The target was an acetyltransferase.

Target sequence: MYNDLTPELVAAREQAVLLSNQYNASFSRPAAERQAILRRLLGSIGEGVHFEPTFRCEFGRNIHIGNNFYANFDCVMLDGGGIFIGDDVLLAPRVGIYTSNHAIDAAERAAGGCYAKPVRIGNRVWIGAGVHVNQGVTIGDGSVIGSGSVVTSDIPPNVVAAGVPCRVLRPITDADKTGFRP

Starting minibinder sequence: SLDEELAEMPVKDLGKLGTKVDMAIIALQLELAEVQESGDKDEELIEELEEEIAALREISDRIDAAIQAQ

Folding the sequences together gives this model.
């Protein structure tokens, strides 16, 4: 449990708003310029990291992303507990990743009581539109999360999962291949 | 110590290590579920898997703590 209302955390949130505003406003600027803003905002990124506007995050500094990441419009990351994303990840519009919770006790909540657990997303994951990922969840490599899902527990690798709460529907297999060639 | 080694790792490397540990936990949980659902109720194997999962959870928690400390 930590106090989320300290002056240090308030100031950190303000900096994240300023930097994310700069990033979002840079939507037509050269990739090198946009990457430089992301490296100031986020904890660490690899190559080819891109967010469509309007990306929002609570701190930014607790977000760590690998290579070839694409997030569509209006994704939100509350990164107080840390967000760790691998390579080749796709987020559809309006995906929310939330690593912190207010205290369930109302008096502790009013006093600023918070607790956090990291969210971990493996490589080659595709998260559908309007998905919410709750604190402490790990999503395994290669999995696909169906639109509108609420992910409250870990998802194994190479599955299709969906629902509220999100459940494994089936494995991903060679039957899913379409023969597409770029 | 483990905590001292973790404190010296860059956060991005701690993140990668944490992901690997959590994937191992998931793999063991799937194996445990299969053993529990089988007609062969090998209670020694169940107990070993539960102990291994608990040990990896402790390591995962130490990794998370090291990340928060930085």
């Amino acid at each position: 449990m930590y106090n989320d209302l300290t002056p240090e955390l308030v100031a950190a949130r303000e900096q994240a708003v300023l930097l994310s505003n700069q990033y979002n406003a840079s939507f037509s600027r050269p990739a090198a310029e946009r990457q430089a803003i992301l490296r100031r905002l986020l904890g660490s990124i690899g190559e080819g990291v891109h967010f469509e506007p309007t990306f929002r995050c609570e701190f930014g500094r607790n977000i760590h992303i690998g290579n070839n990441f694409y997030a569509n419009f209006d994704c939100v990351m509350l990164d107080g507990g840390g967000i760790f994303i691998g390579d080749d990840v796709l987020l559809a519009p309006r995906v929310g990743i939330y690593t912190s919770n207010h205290a369930i006790d109302a008096a502790e909540r009013a006093a600023g009581g918070c607790y956090a657990k990291p969210v971990r997303i493996g490589n080659r994951v595709w998260i559908g539109a309007g998905v919410h990922v709750n604190q402490g969840v790990t999503i395994g490599d290669g999995s696909v999360i169906g639109s509108g899902s609420v992910v409250t527990s870990d998802i194994p690798p190479n599955v299709v999962a969906a629902g509220v709460p999100c459940r494994v529907l089936r494995p991903i297999t060679d039957a899913d291949k379409t023969g597409f060639r770029p | 110590s483990l905590d001292e080694e973790l404190a010296e790792m860059p956060v991005k490397d701690l993140g990668k290590l944490g992901t690997k540990v959590d994937m191992a936990i998931i793999a063991l949980q799937l194996e445990l579920a299969e053993v529990q659902e089988s007609g062969d109720k090998d209670e020694e194997l169940i107990e070993e898997l539960e102990e291994e999962i608990a040990a990896l959870r402790e390591i995962s928690d130490r990794i998370d703590a090291a990340i928060q400390a930085q």

All structures and binding effects described here were predicted by computation, not measured in a laboratory.

The first variant changed binder Val11 to Leu, Asp22 to Tyr and Asp64 to Val, and was predicted to be strongly deleterious relative to the starting design. Asp22 on helix 2 and Asp64 on helix 3 had both formed salt bridges with target Arg120, while Val11 had rested against target His64 and Phe84. The variant could not be placed reliably on the target, plausibly because the arginine had lost both negative partners. The starting design remained the current lead.

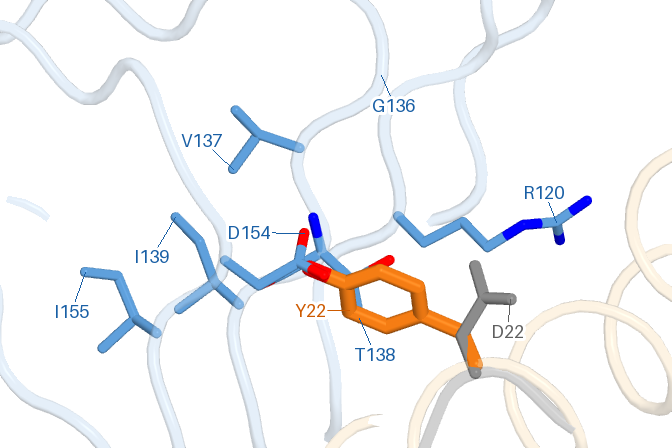
Asp22 to Tyr, overlaid on the earlier design's pose, with the old side chain gray, the new one orange and target residues, including Arg120, Thr138 and Asp154, blue. Here and below, any dashes link polar atoms that lie close in one sampled model; the text goes by what most predictions agree on, which may be fewer bonds.

Changing binder Gly18 to Gln and Asp64 to Met was also predicted to be strongly deleterious. Gly18, on helix 2, had only grazed target Arg120, whereas Asp64 had paired with that arginine and lain against target Pro118. No dependable binding arrangement emerged. Methionine cannot supply a salt bridge, and glutamine may have crowded the space left by glycine.

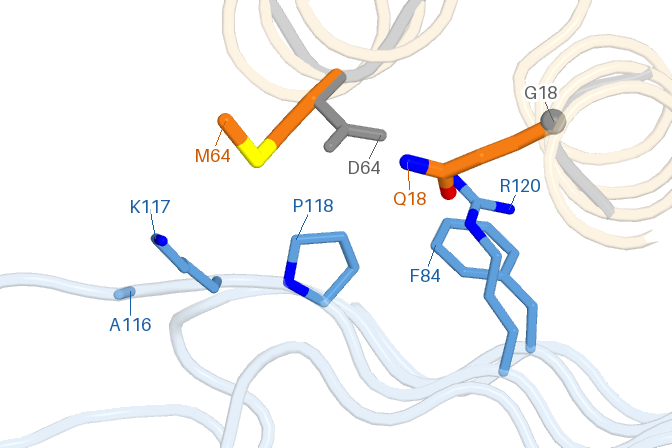
Asp64 to Met and Gly18 to Gln, overlaid on the earlier pose, with target Phe84, Pro118 and Arg120.

A variant combining Leu14 to Tyr, Ile26 to Ser and Ile63 to His was predicted to be highly deleterious. Binder Ile26, on helix 2, had covered target Thr138, Asp154 and Pro156, a patch that a small polar serine would probably fill poorly. Leu14 and Ile63 had been at the fringe of target Arg120, where rings might have been awkward. The variant's position on the target was uncertain, so these explanations remained tentative.

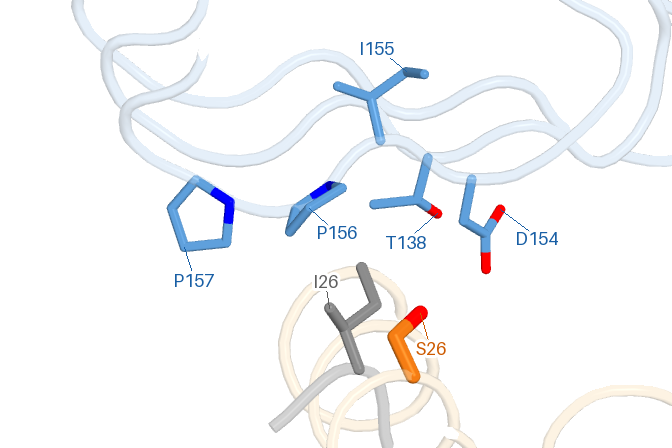
Ile26 to Ser, with target Thr138, Asp154 and Pro156.

The pair Met23 to Gln and Ile46 to Met was predicted to be beneficial. On binder helix 2, Met23 had simply leaned on target Gly140. Glutamine kept that contact and also reached target Asp141, hydrogen bonding to both its backbone and its side chain. An amide seemed well suited to this polar loop. Position 46, on helix 3, had no persistent target contact with either residue, although its contribution could not be separated. Both edits entered the current lead.

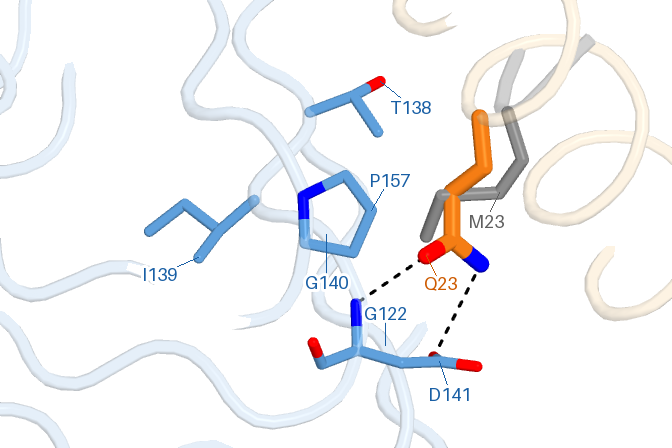
Met23 to Gln, with target Gly140 and Asp141.

Against this new lead, Asp22 to Asn with Gln23 to Asp was predicted to be strongly deleterious. Asn22 preserved the hydrogen bond to target Thr138 but, being uncharged, lost the salt bridge to Arg120. Asp23 gave up target Gly140 and Asp141 and merely brushed Thr138, and binder Ile26 also slipped off Thr138. The edits in effect moved a negative charge from beside an arginine toward an aspartate, probably a poor exchange at both ends.

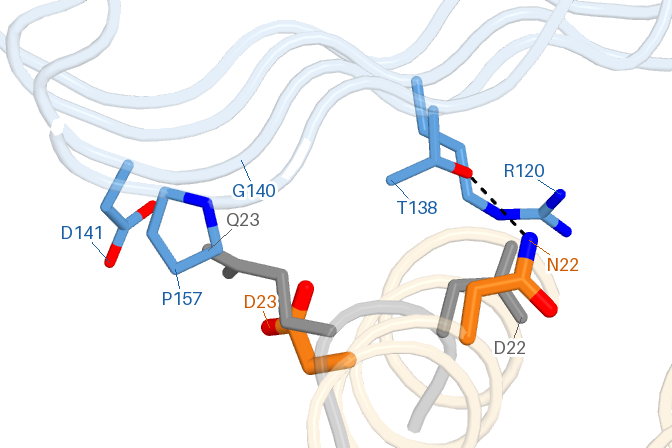
Gln23 to Asp and Asp22 to Asn, with target Arg120, Thr138, Gly140 and Asp141.

Next came Gly15 to Trp and Ile63 to Glu, together predicted to be highly deleterious. The backbone of binder Gly15, on helix 2, had hydrogen bonded to target Arg120, an approach that may have left little room for tryptophan. Ile63, on helix 3, had scarcely met the same arginine. A glutamate there might seem a natural partner, but no reliable complex was modelled.

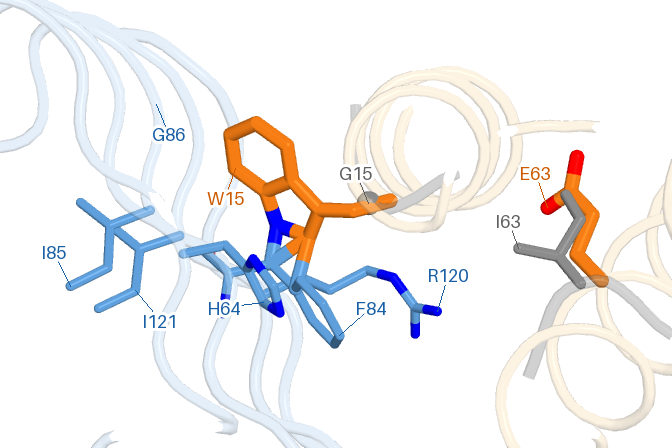
Gly15 to Trp and Ile63 to Glu, with target His64, Phe84 and Arg120.

Pairing Ile63 to Glu with Leu14 to Asp was likewise predicted to be strongly deleterious. Both original binder residues had made only glancing contact with target Arg120, and the variant had no well-defined placement. These nonpolar side chains may have helped hold helices 2 and 3 together, a job for which charged groups are poorly suited.

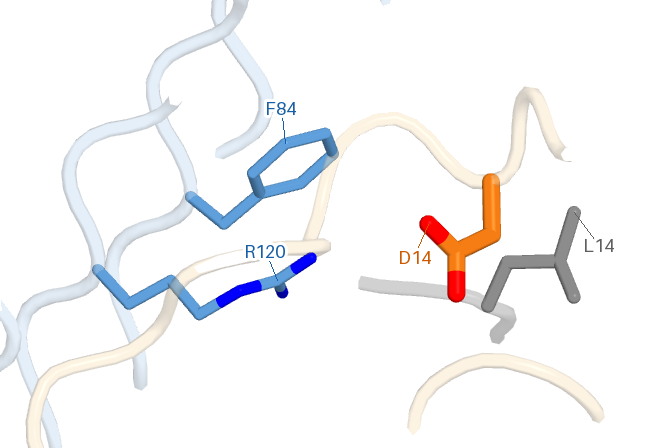
Leu14 to Asp, overlaid on the earlier pose, with target Phe84 and Arg120.

The variant carrying Ala24 to Arg and Ile26 to Met was predicted to be beneficial. Met26 retained target Asp154 and Pro156 and exchanged Thr138 for Ile155, suggesting that a flexible, unbranched chain followed this loop well. Position 24 had no steady target partner before or after. Elsewhere, binder Lys12 gained contact with target His64, and binder Gln68 a hydrogen bond to the backbone of target Gly81. In return, the hydrogen bonds from binder Gly15 to target Arg120 and from binder Gln23 to the target Asp141 side chain disappeared, as did the contact of binder Leu30 with target Pro156. Both edits were carried forward.

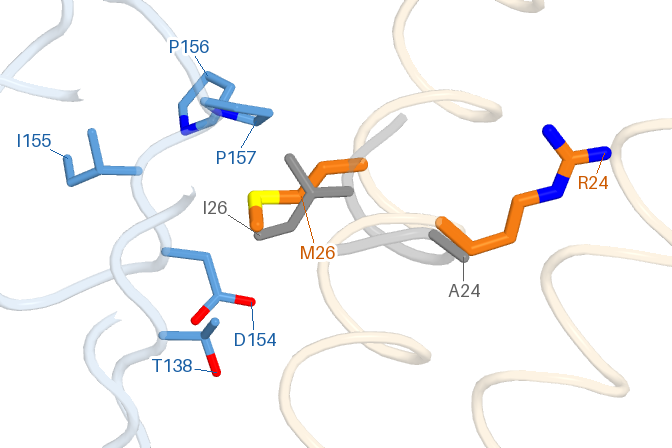
Ile26 to Met and Ala24 to Arg, with target Thr138, Asp154, Ile155 and Pro156.

Three edits, Val35 to Glu, Gly39 to Pro and Gln70 to Arg, were jointly predicted to be beneficial and joined the current lead. None of these binder positions, in helix 2, the following loop and the chain's end respectively, touched the target steadily in either form. Binder Ile67 gained contact with target Pro118, but the contacts did not clearly explain the result. A more polar surface or a stiffer loop might have helped.

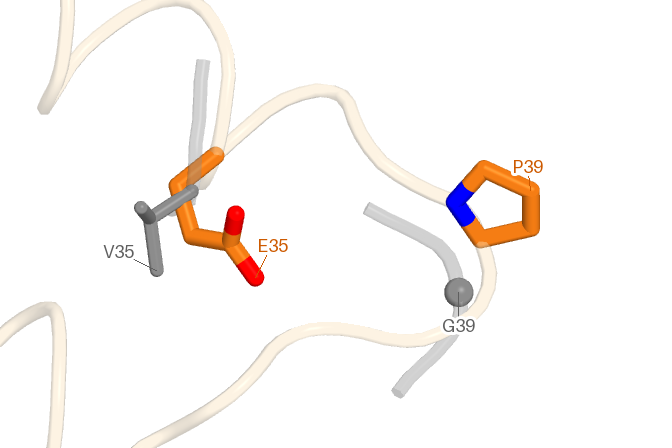
Val35 to Glu and Gly39 to Pro, with no target residue near enough to be drawn.

Changing Asp22 to Thr and Gln23 to Met was predicted to be strongly deleterious. Thr22 still touched target Thr138 but lost the hydrogen bond to it and the salt bridge to Arg120. Met23 lay against target Gly140 and Asp141 without glutamine's hydrogen bond to the Asp141 backbone. Although Asp22 had sat near the like-charged target Asp154, relieving that repulsion apparently did not repay the lost polar interactions.

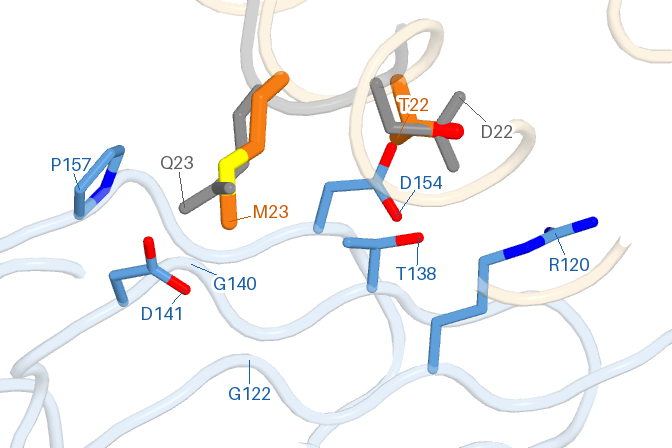
Gln23 to Met and Asp22 to Thr, with target Arg120, Thr138, Asp141 and Asp154.

Gly18 to Ala together with Asp64 to Glu was predicted to be highly deleterious. Ala18 settled against target Arg120, and Glu64 kept both the salt bridge to it and the contact with target Pro118. Binder Gln23 and Met26 added interactions with target Asp141 and Thr138, respectively, while binder Ile67 lost Pro118. These contacts did not account for so large a setback, though extra bulk around the arginine may have strained the fit.

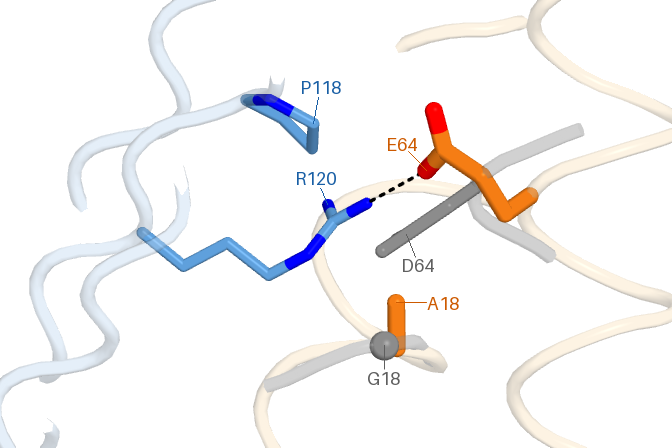
Asp64 to Glu and Gly18 to Ala, with target Pro118 and Arg120.

Two edits on helix 2, Thr19 to Trp and Met26 to Phe, were predicted to be strongly deleterious. Thr19 had rested on target Arg120, and Met26 on the target loop from Asp154 to Pro156. The variant found no convincing position on the target, perhaps because rigid aromatic rings could not fit where a small or pliable side chain had.

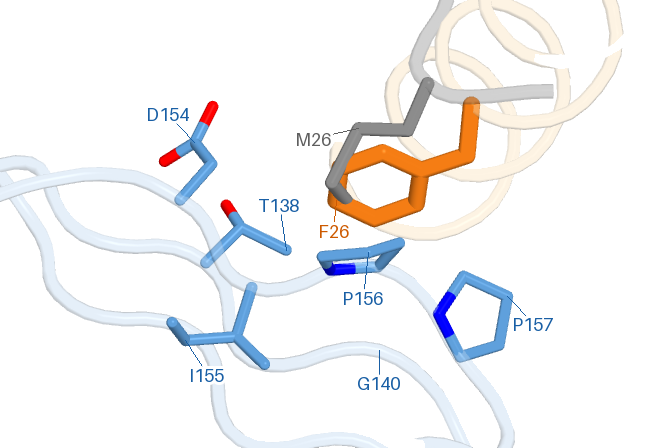
Met26 to Phe, with target Asp154, Ile155 and Pro156.

Combining Lys12 to Arg with the reversions Arg24 to Ala and Met26 to Ile was predicted to be highly deleterious. Arg12 left target His64 and hydrogen bonded to the backbone of target Ile45. Ile26 returned from target Ile155 to Thr138, and the earlier interactions of binder Gly15, Gln23 and Leu30 reappeared, while binder Ile67 lost target Pro118. The result fitted the earlier preference for Arg24 with Met26, although Arg12 may have shared the blame.

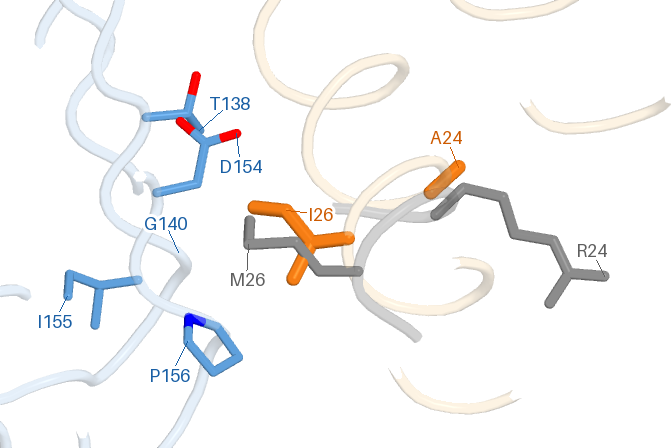
Met26 to Ile and Arg24 to Ala, with target Thr138, Asp154, Ile155 and Pro156.

A variant with Gly15 to Lys, Asp22 to Ile and Asp64 to Ser was predicted to be strongly deleterious. It removed both acidic partners of target Arg120 and added a positive charge where binder Gly15 had skimmed that arginine and target Phe84. No trustworthy bound arrangement resulted, consistent with attraction giving way to repulsion.

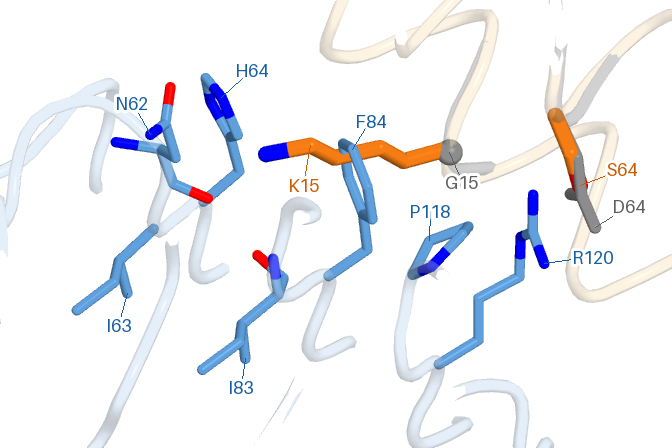
Asp64 to Ser and Gly15 to Lys, overlaid on the earlier pose, with target His64, Phe84, Pro118 and Arg120.

Met26 to Ile, Asp64 to Ser and Ile67 to Val were together predicted to be highly deleterious. Ser64 offered target Arg120 a hydrogen bond in place of a salt bridge. Val67 still met target Phe84, but neither shortened side chain reached Pro118, and Ile26 again traded target Ile155 for Thr138. Binder Val11, Lys12 and Thr19 lost target Phe84, His64 and Arg120, respectively, suggesting a wider loosening, even though binder Leu30 regained target Pro156.

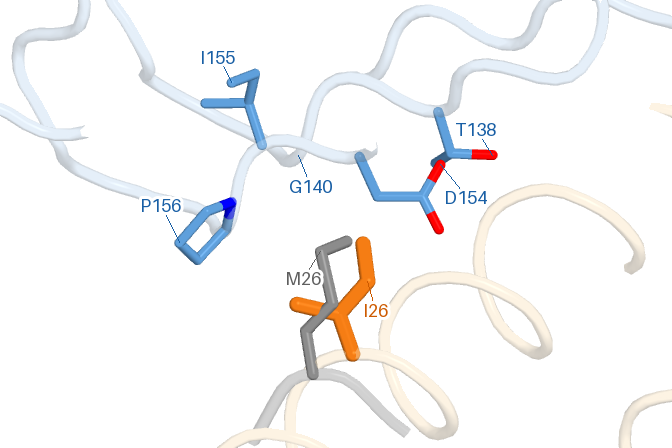
Met26 to Ile, with target Thr138, Asp154, Ile155 and Pro156.

The combination of Val11 to Leu, Gln23 to Asn and Met26 to His was predicted to be strongly deleterious. Leu11 kept target His64 and Phe84. Asn23 hydrogen bonded to the backbone and side chain of target Asp141 but lost Gly140, while His26 hydrogen bonded to target Asp154 and kept Pro156 but lost Ile155. Surface hydrogen bonds compete with water, so the new ones may have been worth less than the packing they replaced.

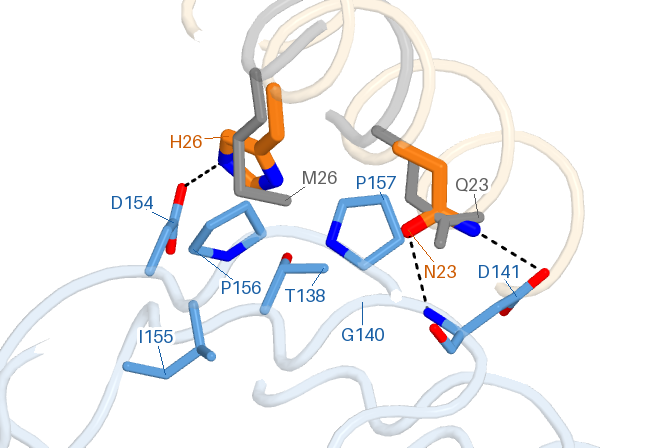
Met26 to His and Gln23 to Asn, with target Gly140, Asp141, Asp154 and Ile155.

Changing Lys12 to Ser and Asp22 to Ser was predicted to be deleterious. Ser12 hardly reached target Ser44 and His64, whereas lysine had lain against the histidine. Ser22 kept the hydrogen bond to target Thr138 but lost the Arg120 salt bridge, and binder Ile67 left target Pro118. New contacts of binder Gln23 with target Pro157 and binder Met26 with target Thr138 apparently did not compensate.

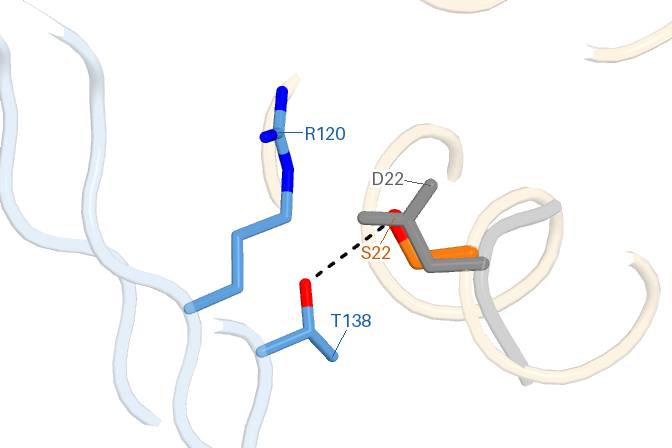
Asp22 to Ser, with target Arg120 and Thr138.

The best design therefore carried Met23 to Gln, Ala24 to Arg, Ile26 to Met, Val35 to Glu, Gly39 to Pro, Ile46 to Met and Gln70 to Arg. Together these edits were predicted to be strongly beneficial relative to the start, and the interface was modelled with confidence.

Final sequence: SLDEELAEMPVKDLGKLGTKVDQRIMALQLELAEEQESPDKDEELMEELEEEIAALREISDRIDAAIQAR

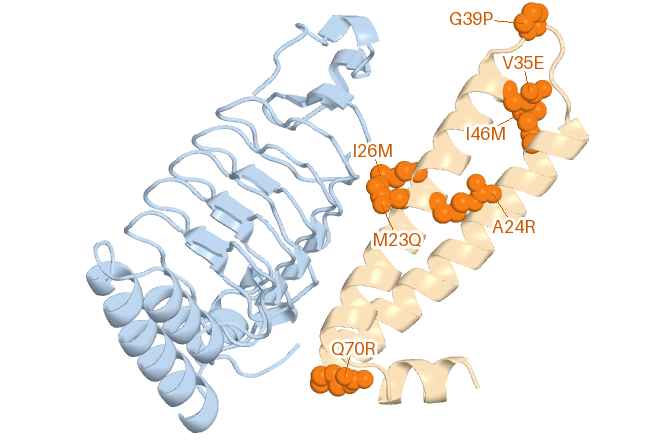
The whole final complex, with the target pale blue, the binder pale orange and side chains that differ from the start as orange spheres.

For this target, the predictions favored a binder that met Arg120 with aspartates at positions 22 and 64, the first also hydrogen bonding to target Thr138. They favored glutamine at 23 for target Gly140 and Asp141, and flexible, nonpolar methionine at 26, accompanied by Arg24, for the target loop from Asp154 to Pro156. Binder Val11 and Ile67 supplied nonpolar packing across target His64, Phe84 and Pro118, supported by binder Lys12 on His64 and Thr19 on Arg120.

The predictions disfavored variants that neutralized either aspartate, lengthened Asp64, enlarged Gly15, Gly18 or Thr19, put acids or rings at 14 and 63, or used a small polar or aromatic side chain at 26. Because edits always came in groups, these preferences were inferences from combinations, and added contacts alone did not guarantee better predicted binding.